# Tuning a minibinder against a DUF2218 protein

The target was a DUF2218 domain-containing protein from Gammaproteobacteria: MMRFQGQADTASAALYMNKLCKHFAHKVAVKVDQQQAQADFPFGHCTMLATHQQLQFDCTAADLKAAIQLRFVLDDHLQRFARREALRIEWDAQALPPLSAAEPTEEPSA

The starting design was a 91-residue minibinder: GEKLITEKEAEKLIRSYKRVVKELGDKKMEKEFDKAADKILNKFKKEGVKELSRDAVIRRLNFVLSKHLFSPKNPEFAKFMPPSFYKKLKQ

This is the structural model for those sequences.
Amino acid sequence: MMRFQGQADTASAALYMNKLCKHFAHKVAVKVDQQQAQADFPFGHCTMLATHQQLQFDCTAADLKAAIQLRFVLDDHLQRFARREALRIEWDAQALPPLSAAEPTEEPSA
Amino acid sequence: GEKLITEKEAEKLIRSYKRVVKELGDKKMEKEFDKAADKILNKFKKEGVKELSRDAVIRRLNFVLSKHLFSPKNPEFAKFMPPSFYKKLKQ
Repeated sequence: MMRFQGQADTASAALYMNKLCKHFAHKVAVKVDQQQAQADFPFGHCTMLATHQQLQFDCTAADLKAAIQLRFVLDDHLQRFARREALRIEWDAQALPPLSAAEPTEEPSA
Repeated sequence: GEKLITEKEAEKLIRSYKRVVKELGDKKMEKEFDKAADKILNKFKKEGVKELSRDAVIRRLNFVLSKHLFSPKNPEFAKFMPPSFYKKLKQ
């Protein structure tokens, strides 16, 4: 139903794709073929393509909630595997506000 | 790097979040979001505050959405998150 795309700029795209796929394969069906991979989550489907300069993501989800969940799982996992590079997925412009698990510690102040 | 925002900027930010909240269609989330948005706006309208931290406003609005979207009661999603993630949501 919903399709969304993103990319992360890195010279190590194949490395990160393989780390993500190895991790996800413990939990979902994953297929890896050279520079391309697919993962089938309960909340959506993700195709990854590793080039020399980018890890590209092409995703589908049934609805907005599922899309946000899939996007968050991908963002969170890539950040953990690519901590040294501070790598982030830049998703194509759908106006989604930034999401975070962090509970606010204080009331907004001036 | 703390960026401050005015009441009008906060209203615009709240509207952008509200569009997502409405599309998600979760009535409990909508009610909780409206309460959080009202509390933010009351700082301007009732307490006379001229500016608030943009990041603090975002974190408060974000937390409402995250609580409902990433609930540990959804096992299909929760199995992809480490236990430490859920400790942050409770704290």

The site centred on the target helix running through Leu64, Ile68, Gln69, Phe72 and Val73. To one side lay a largely hydrophobic patch around target Lys27, Val28, Phe41, Pro42 and Phe43, which held the binder's fourth helix. To the other, the target's proline-rich C-terminal tail ran along the binder's first and third helices.

Nothing here was measured in a lab: the structures were predicted, and each effect was judged from the computed interface. Each trial made two swaps in the best design so far, called the template.

## 1. Leu24Trp and Glu51Leu

Leu24, in the binder's first helix, rested against target Leu64, Lys65 and Ile68, while the binder's loop residue Glu51 only grazed the tip of the target's tail. Swapping them for tryptophan and leucine was predicted to be harmful. The variant could not be placed reliably on the target, perhaps because tryptophan was too bulky for the space leucine had filled.

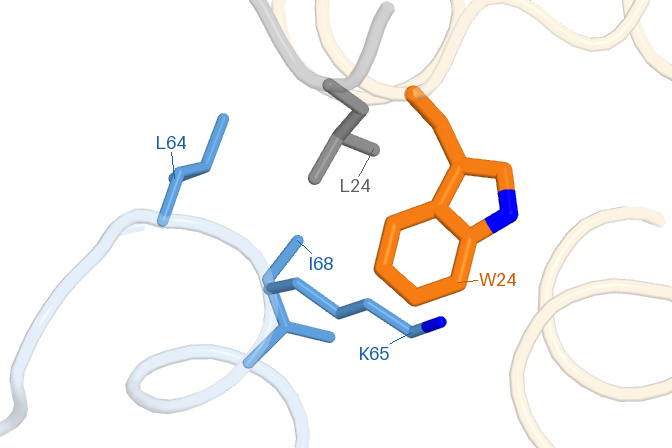
Leu24Trp, with the old side chain in gray, the new one in orange, and target Leu64, Lys65 and Ile68 in blue. These views use one predicted model apiece and draw its polar contacts as dashes; the text counts only contacts that most of the models share.

## 2. Lys39Phe and Arg60Tyr

Binder Arg60, in the third helix, formed a salt bridge with target Glu107 and leaned on Pro108. Binder Lys39, in the second, brushed the same glutamate. With both made aromatic, the design was expected to be a weaker binder. No dependable pose emerged, and removing positive charge beside the acidic tail was a plausible cause.

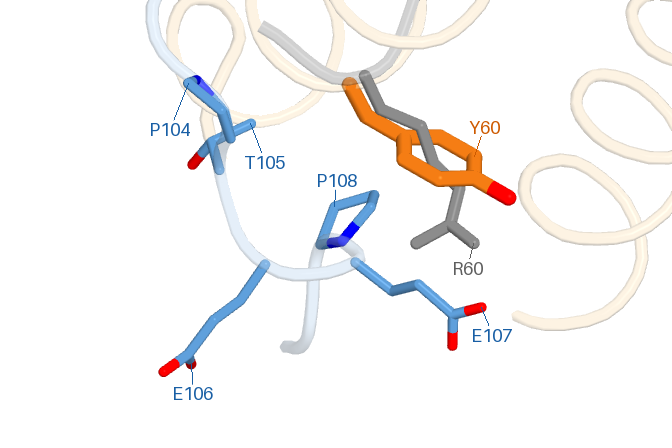
Arg60Tyr beside the target's tail from Pro104 to Pro108.

## 3. Lys43Leu and Phe80His

Lys43, in the binder's second helix, touched target Glu107. Phe80, in its fourth, nestled among target Lys27, Val28, Phe41, Pro42, Phe43 and Val73. These swaps were predicted to diminish binding sharply, and the binder's placement became uncertain. Polar histidine may have suited that greasy patch poorly, though the lost lysine could also have mattered.

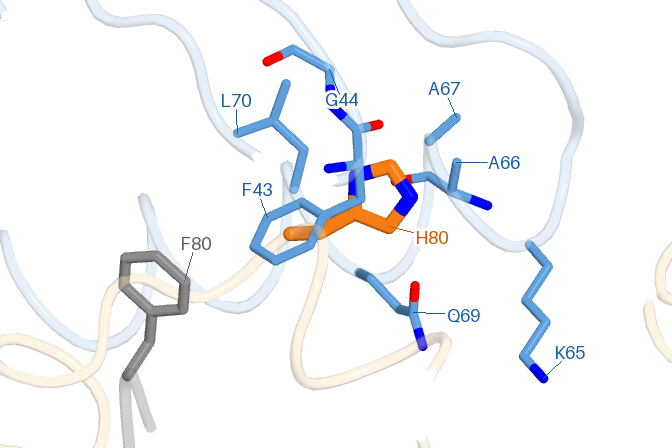
Phe80His laid onto the template's pose, with target residues including Phe43, Lys65 and Gln69.

## 4. Leu24Tyr and Asn62Ser

Binder Asn62, in the third helix, hydrogen-bonded to the backbone of target Pro98 and touched Leu99, while binder Leu24 sat against the target helix. The pair of swaps was predicted to be harmful.

Ser62 kept target Leu99 and moved its hydrogen bond to the Ser100 backbone, but Tyr24 touched only target Lys65. Losing hydrophobic contact with target Leu64 and Ile68 may have been the cost.

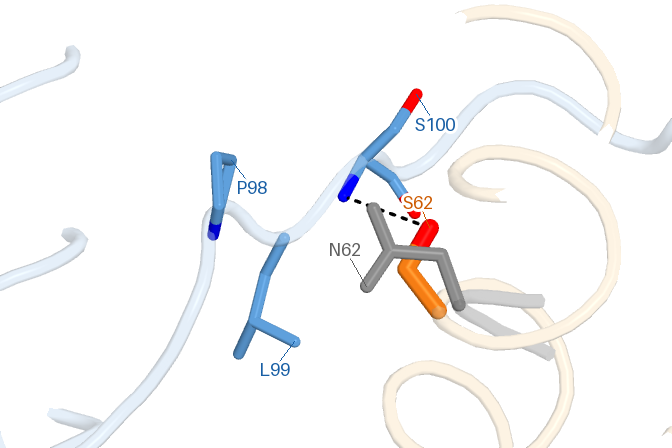
Asn62Ser with target Pro98, Leu99 and Ser100.

## 5. Tyr17Phe and Leu24Phe

In the binder's first helix, Tyr17 lay against target Pro97 and hydrogen-bonded to the Pro98 backbone, and Leu24 met target Leu64, Lys65 and Ile68. Phenylalanine at both positions was expected to make a weaker binder. There was no trustworthy pose to inspect, so either the missing hydroxyl at 17 or the wider ring at 24 could have been responsible.

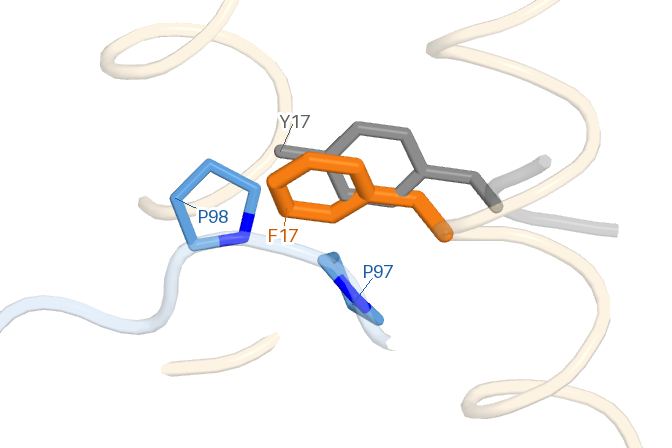
Tyr17Phe next to target Pro97 and Pro98.

## 6. Tyr17Met and Glu23Tyr

This trial changed binder Tyr17, on the tail's prolines, and binder Glu23, which touched target Leu64 from the same helix. The swaps were predicted to diminish binding. Tyr23 still reached target Leu64, whereas Met17 made no lasting contact. Aromatic rings stack well on proline, and a flexible methionine may have been a poor substitute.

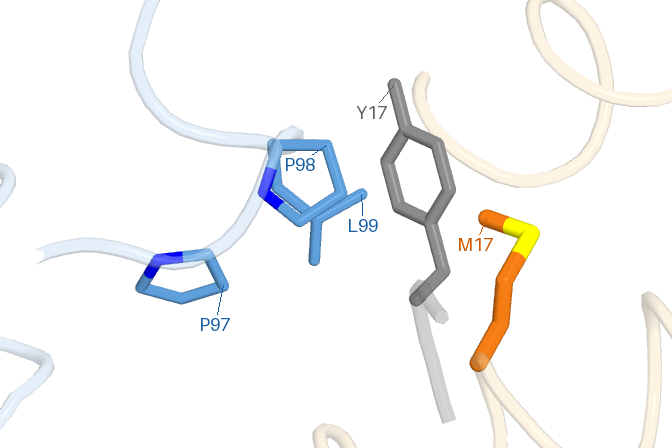
Tyr17Met with target Pro97, Pro98 and Leu99.

## 7. Ser66Thr and Leu69Ala

In the binder's third helix, Ser66 hydrogen-bonded to the backbone of target Ser100. Binder Leu69 pressed on target Ile68 and bonded through its own backbone to target Gln69. The variant was expected to be a weaker binder.

Thr66 only skimmed target Phe72 and Ser100, and Ala69 had no stable contact. Binder Met81 also left target Phe72. New contacts with the tail apparently did not make up for a looser hold on the target helix.

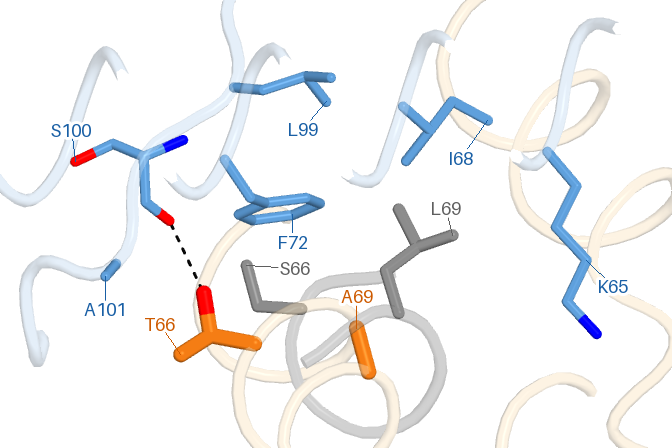
Leu69Ala and Ser66Thr among target residues including Lys65, Ile68, Phe72 and Ser100.

## 8. Leu69Tyr and Phe80Ile

Binder Leu69, against target Ile68, gained an aromatic ring, while binder Phe80, in the patch around target Phe43, lost one. Together the swaps were predicted to be harmful. The complex had no well-defined arrangement. Tyrosine might have crowded the target helix, but this trial could not separate the two changes.

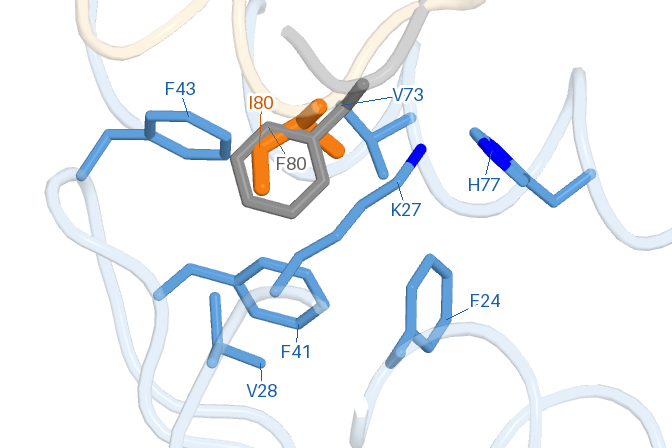
Phe80Ile with target residues including Lys27, Val28, Phe41, Phe43 and Val73.

## 9. Leu69His and Phe70Arg

Binder Leu69 and the adjoining loop residue Phe70 together covered target Ile68, Gln69 and Phe72. With histidine and arginine in their places, the design was expected to be a far weaker binder. It found no convincing position on the target, probably because polar and charged side chains are costly to bury against such a nonpolar surface.

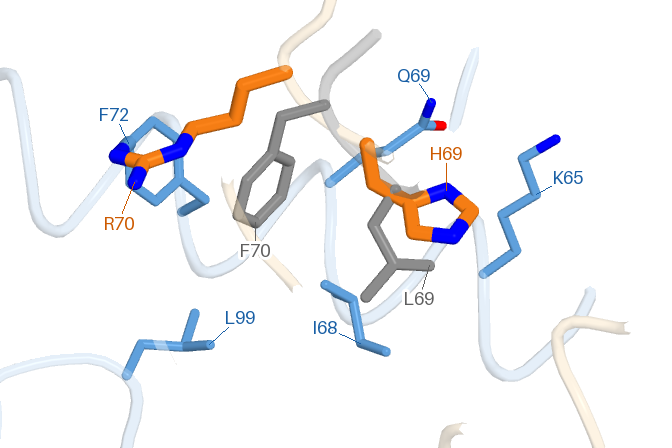
Phe70Arg and Leu69His with target Lys65, Ile68, Gln69, Phe72 and Leu99.

## 10. Glu76Lys and Phe85Asp

Glu76, in the binder's fourth helix, touched target Pro42, and Phe85, in its fifth, met target Phe72 and Ala101. Reversing the first residue's charge and making the second acidic was predicted to be very harmful. The new contacts could not be read with confidence. Aspartate may have disrupted hydrophobic packing, although the charge reversal could have contributed.

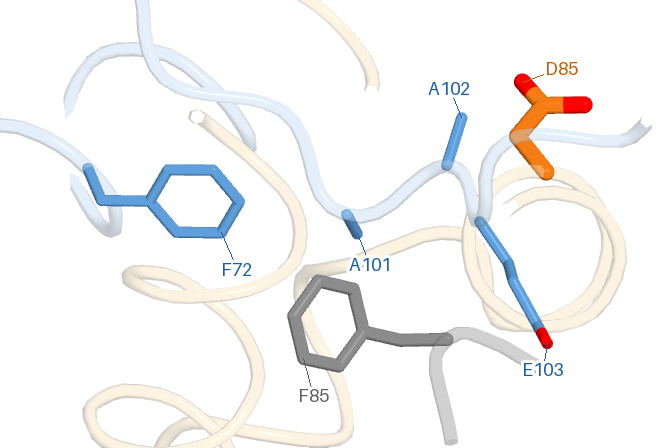
Phe85Asp laid onto the template's pose, with target Phe72, Ala101, Ala102 and Glu103.

## 11. Tyr17Trp and Asn62Trp

Binder Tyr17 and Asn62 each hydrogen-bonded to the backbone of target Pro98. Replacing both with tryptophan was predicted to be harmless, but brought no clear gain, so the template stayed.

The binder shifted, with Trp17 on target Leu99 and Trp62 on target Ile68, Phe72 and Leu99. Binder Leu52 and Ser53 let go of the tail's end. The added hydrophobic contact may have roughly balanced the losses.

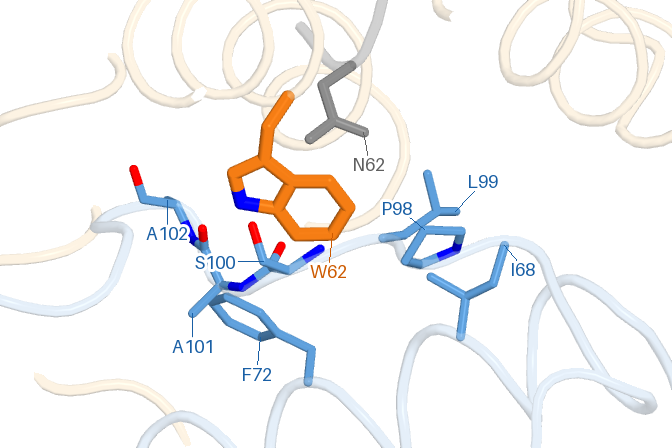
Asn62Trp with target Ile68, Phe72 and the tail from Pro98 to Ala102.

## 12. Leu52Pro and Leu89Lys

The binder's loop residue Leu52 lay on target Pro108 and Ser109, and its fifth-helix Leu89 touched target Ala101. These swaps were expected to leave binding about the same, and were not kept.

In a shifted pose, Pro52 made no persistent contact and Lys89 just reached target Thr105. Binder Phe63 picked up target Glu107 and Pro108, suggesting that the far end of the tail could settle in more than one way.

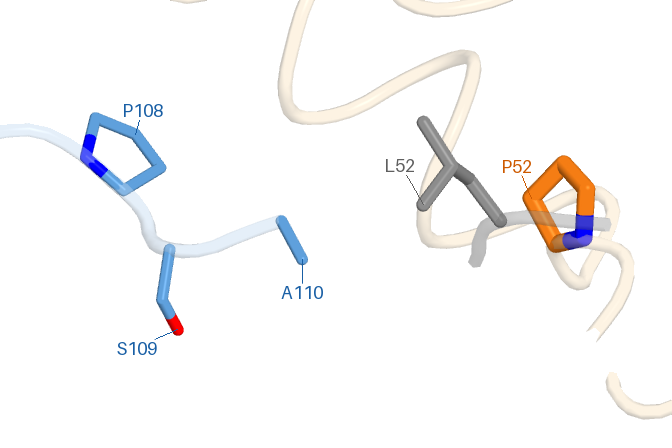
Leu52Pro near target Pro108, Ser109 and Ala110.

## 13. Glu23Asp and Phe80Lys

Binder Glu23, on target Leu64, was shortened, and binder Phe80, surrounded by the target's hydrophobic patch, became lysine. The result was expected to be a much weaker binder, and its pose was unresolved. As with histidine in trial 3, a polar group at position 80 was a likely problem, here with a positive charge near target Lys27. Neither trial tested that position alone.

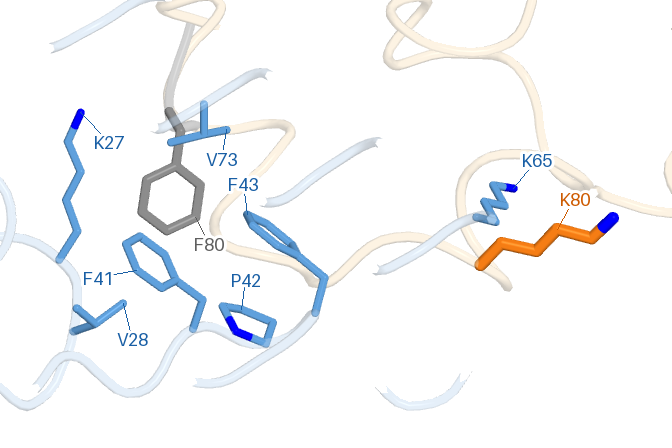
Phe80Lys laid onto the template's pose, with target residues including Lys27, Phe41, Phe43 and Val73.

## 14. Arg54Ala and Arg59Leu

Both arginines sat in the binder's third helix, where Arg54 had no regular contact with the target and Arg59 only brushed target Pro104. Swapping them was predicted to boost binding, and this variant became the template.

Ala54 stayed out of the interface, but Leu59 settled on target Ala102 and Pro104, and binder Ile58 reached target Pro97. Leucine plausibly suited those nonpolar residues better than arginine, though an indirect benefit from Ala54 remained possible.

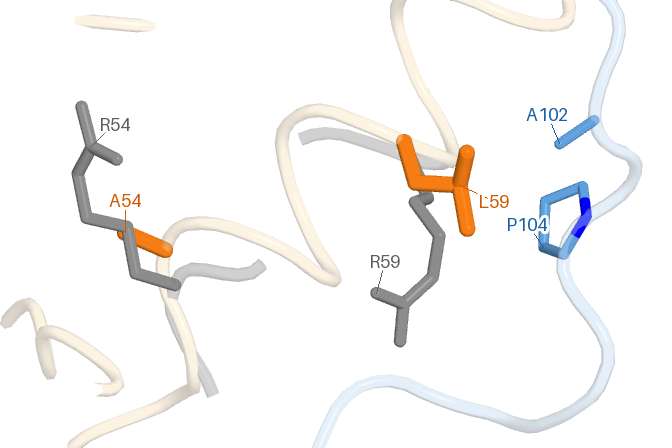
Arg59Leu and Arg54Ala with target Ala102 and Pro104.

## 15. Lys28Glu and Phe77Tyr

Lys28, in the binder's second helix, had no settled partner on the target. Phe77, in its fourth, touched target Phe43, Gln69 and Val73. Against the new template, the swaps were predicted to be harmful.

The pose moved, and Tyr77 traded target Val73 for Pro42. Binder Leu52 and Ser53 released the tail's end, but that had been tolerated in trial 11, so the contacts gave no clear explanation.

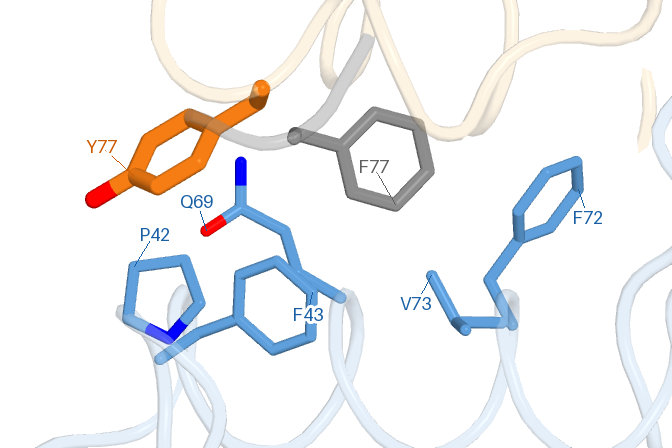
Phe77Tyr with target Pro42, Phe43, Gln69, Phe72 and Val73.

## 16. Leu65Trp and Pro82Asp

Binder Leu65, in the third helix, touched target Leu99, and binder Pro82, in a loop, lay against target Arg80. Tryptophan and aspartate at these positions were predicted to diminish binding greatly. Without a reliable pose, the cause stayed open: the large ring may not have fitted, or losing proline may have loosened the loop.

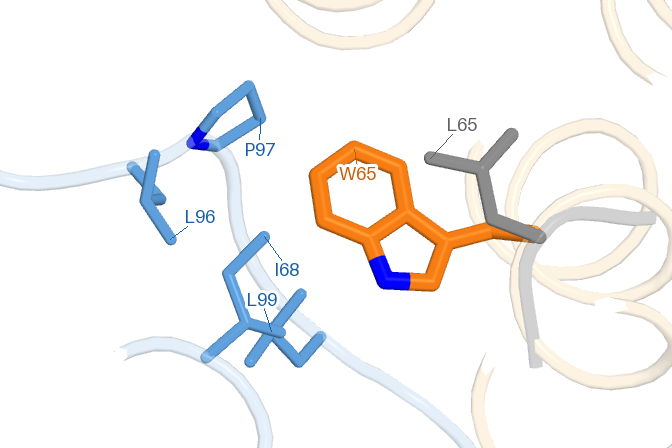
Leu65Trp with target Ile68, Leu96, Pro97 and Leu99.

## 17. Ser66Lys and Phe77Tyr

Binder Ser66 hydrogen-bonded to the target's Ser100 backbone, and binder Phe77 rested on target Phe43, Gln69 and Val73. With lysine and tyrosine there, the design was expected to be a far stronger binder, and it became the template.

Lys66 lay across target Phe72 and formed a salt bridge with Asp76, while Tyr77 met target Pro42 and Phe43. The binder shifted, its first helix making new contacts along target Pro97 to Leu99 as its Leu52 left the tail's end.

Lysine's long carbon chain and charged tip seemed well matched to a ring beside an acid. Phe77Tyr had also appeared in the harmful trial 15, but with another partner, so neither swap's share was established.

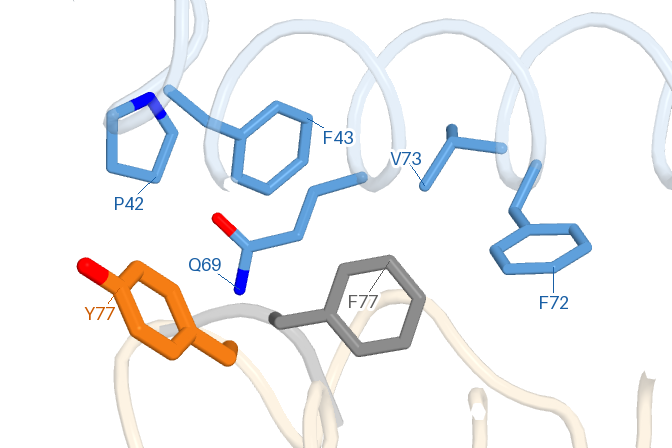
Phe77Tyr shown with target Pro42, Phe43, Gln69, Phe72 and Val73.

## 18. Glu76Ser and Phe80Ile

In the binder's fourth helix, Glu76 touched target Pro42 and Phe80 spread across the hydrophobic patch. Serine and isoleucine were predicted to be harmless, with binding about level, and the template was unchanged.

Ser76 only grazed target Pro42, while Ile80 retained target Lys27, Phe43 and Val73. Binder Tyr77 gained a hydrogen bond to target Gln69, and binder Met81 reached target Phe72 and Asp76. A smaller hydrophobic residue apparently sufficed at 80 here, perhaps because its neighbours compensated.

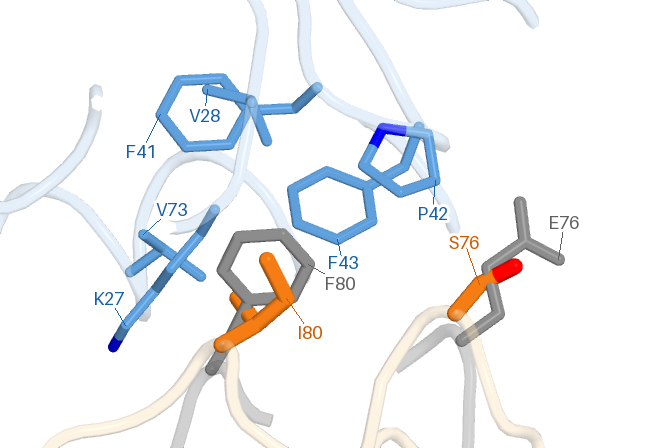
Phe80Ile and Glu76Ser with target Lys27, Val28, Phe41, Pro42, Phe43 and Val73.

## 19. Asp55Glu and Leu69Ile

In the binder's third helix, Asp55 formed a salt bridge with target Arg88, touched Ala101 and Ala102, and hydrogen-bonded to the Ala102 backbone. Binder Leu69 fitted among target Lys65, Ile68, Gln69 and Phe72. These conservative swaps were predicted to be very harmful.

Glu55 kept the salt bridge but lost target Ala102. Ile69 lost target Lys65 and the hydrogen bond from its own backbone to target Gln69, and binder Lys79 lost its bond to the target's Lys27 backbone. Side-chain length, branching or both probably mattered.

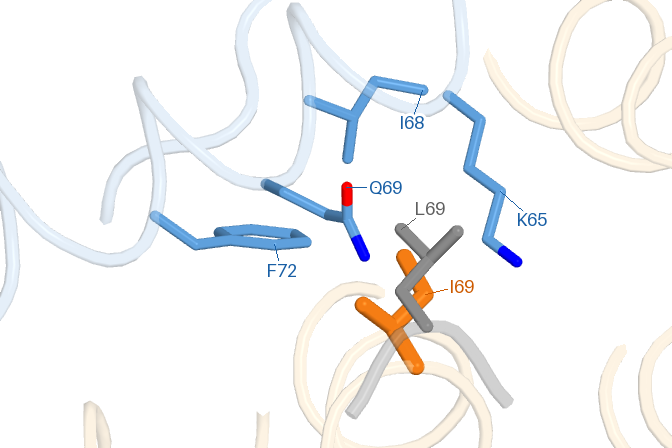
Leu69Ile with target Lys65, Ile68, Gln69 and Phe72.

## What this target wants from a binder

The best design came from trial 17. It carried Arg54Ala, Arg59Leu, Ser66Lys and Phe77Tyr, had a confidently modelled interface, and was expected to be a far stronger binder than the starting design.

Its sequence was: GEKLITEKEAEKLIRSYKRVVKELGDKKMEKEFDKAADKILNKFKKEGVKELSADAVILRLNFVLKKHLFSPKNPEYAKFMPPSFYKKLKQ

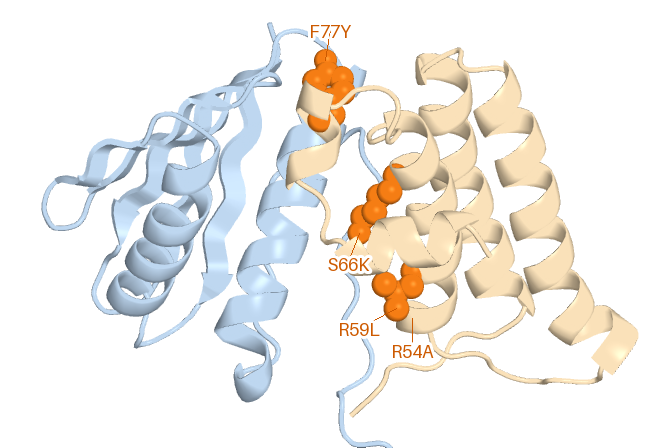
The final complex, with the target in pale blue, the binder in pale orange and the side chains changed from the start as orange spheres.

Because swaps came in pairs, the lessons for single positions are inferences. The predictions favored a hydrophobic core on the target helix, with binder Leu24, Leu65, Leu69 and Phe70 covering the stretch from target Leu64 to Val73. Beside it, they favored lysine at binder position 66, spanning target Phe72 and Asp76. The patch around target Phe43 called for a nonpolar residue at binder position 80, either phenylalanine or, in the improved design, isoleucine, with an aromatic neighbour at 77.

Along the target's tail, the predictions favored a large aromatic residue at binder position 17, leucine at 59, and aspartate at 55, which reached both target Arg88 and the Ala102 backbone. Contacts with the very end of the tail appeared dispensable.

They disfavored variants with aromatic rings at binder position 24, polar or charged residues at 70, 80 or 85, or any of the tested replacements for Leu69. In that closely fitted core, shape seemed to matter as well as hydrophobicity.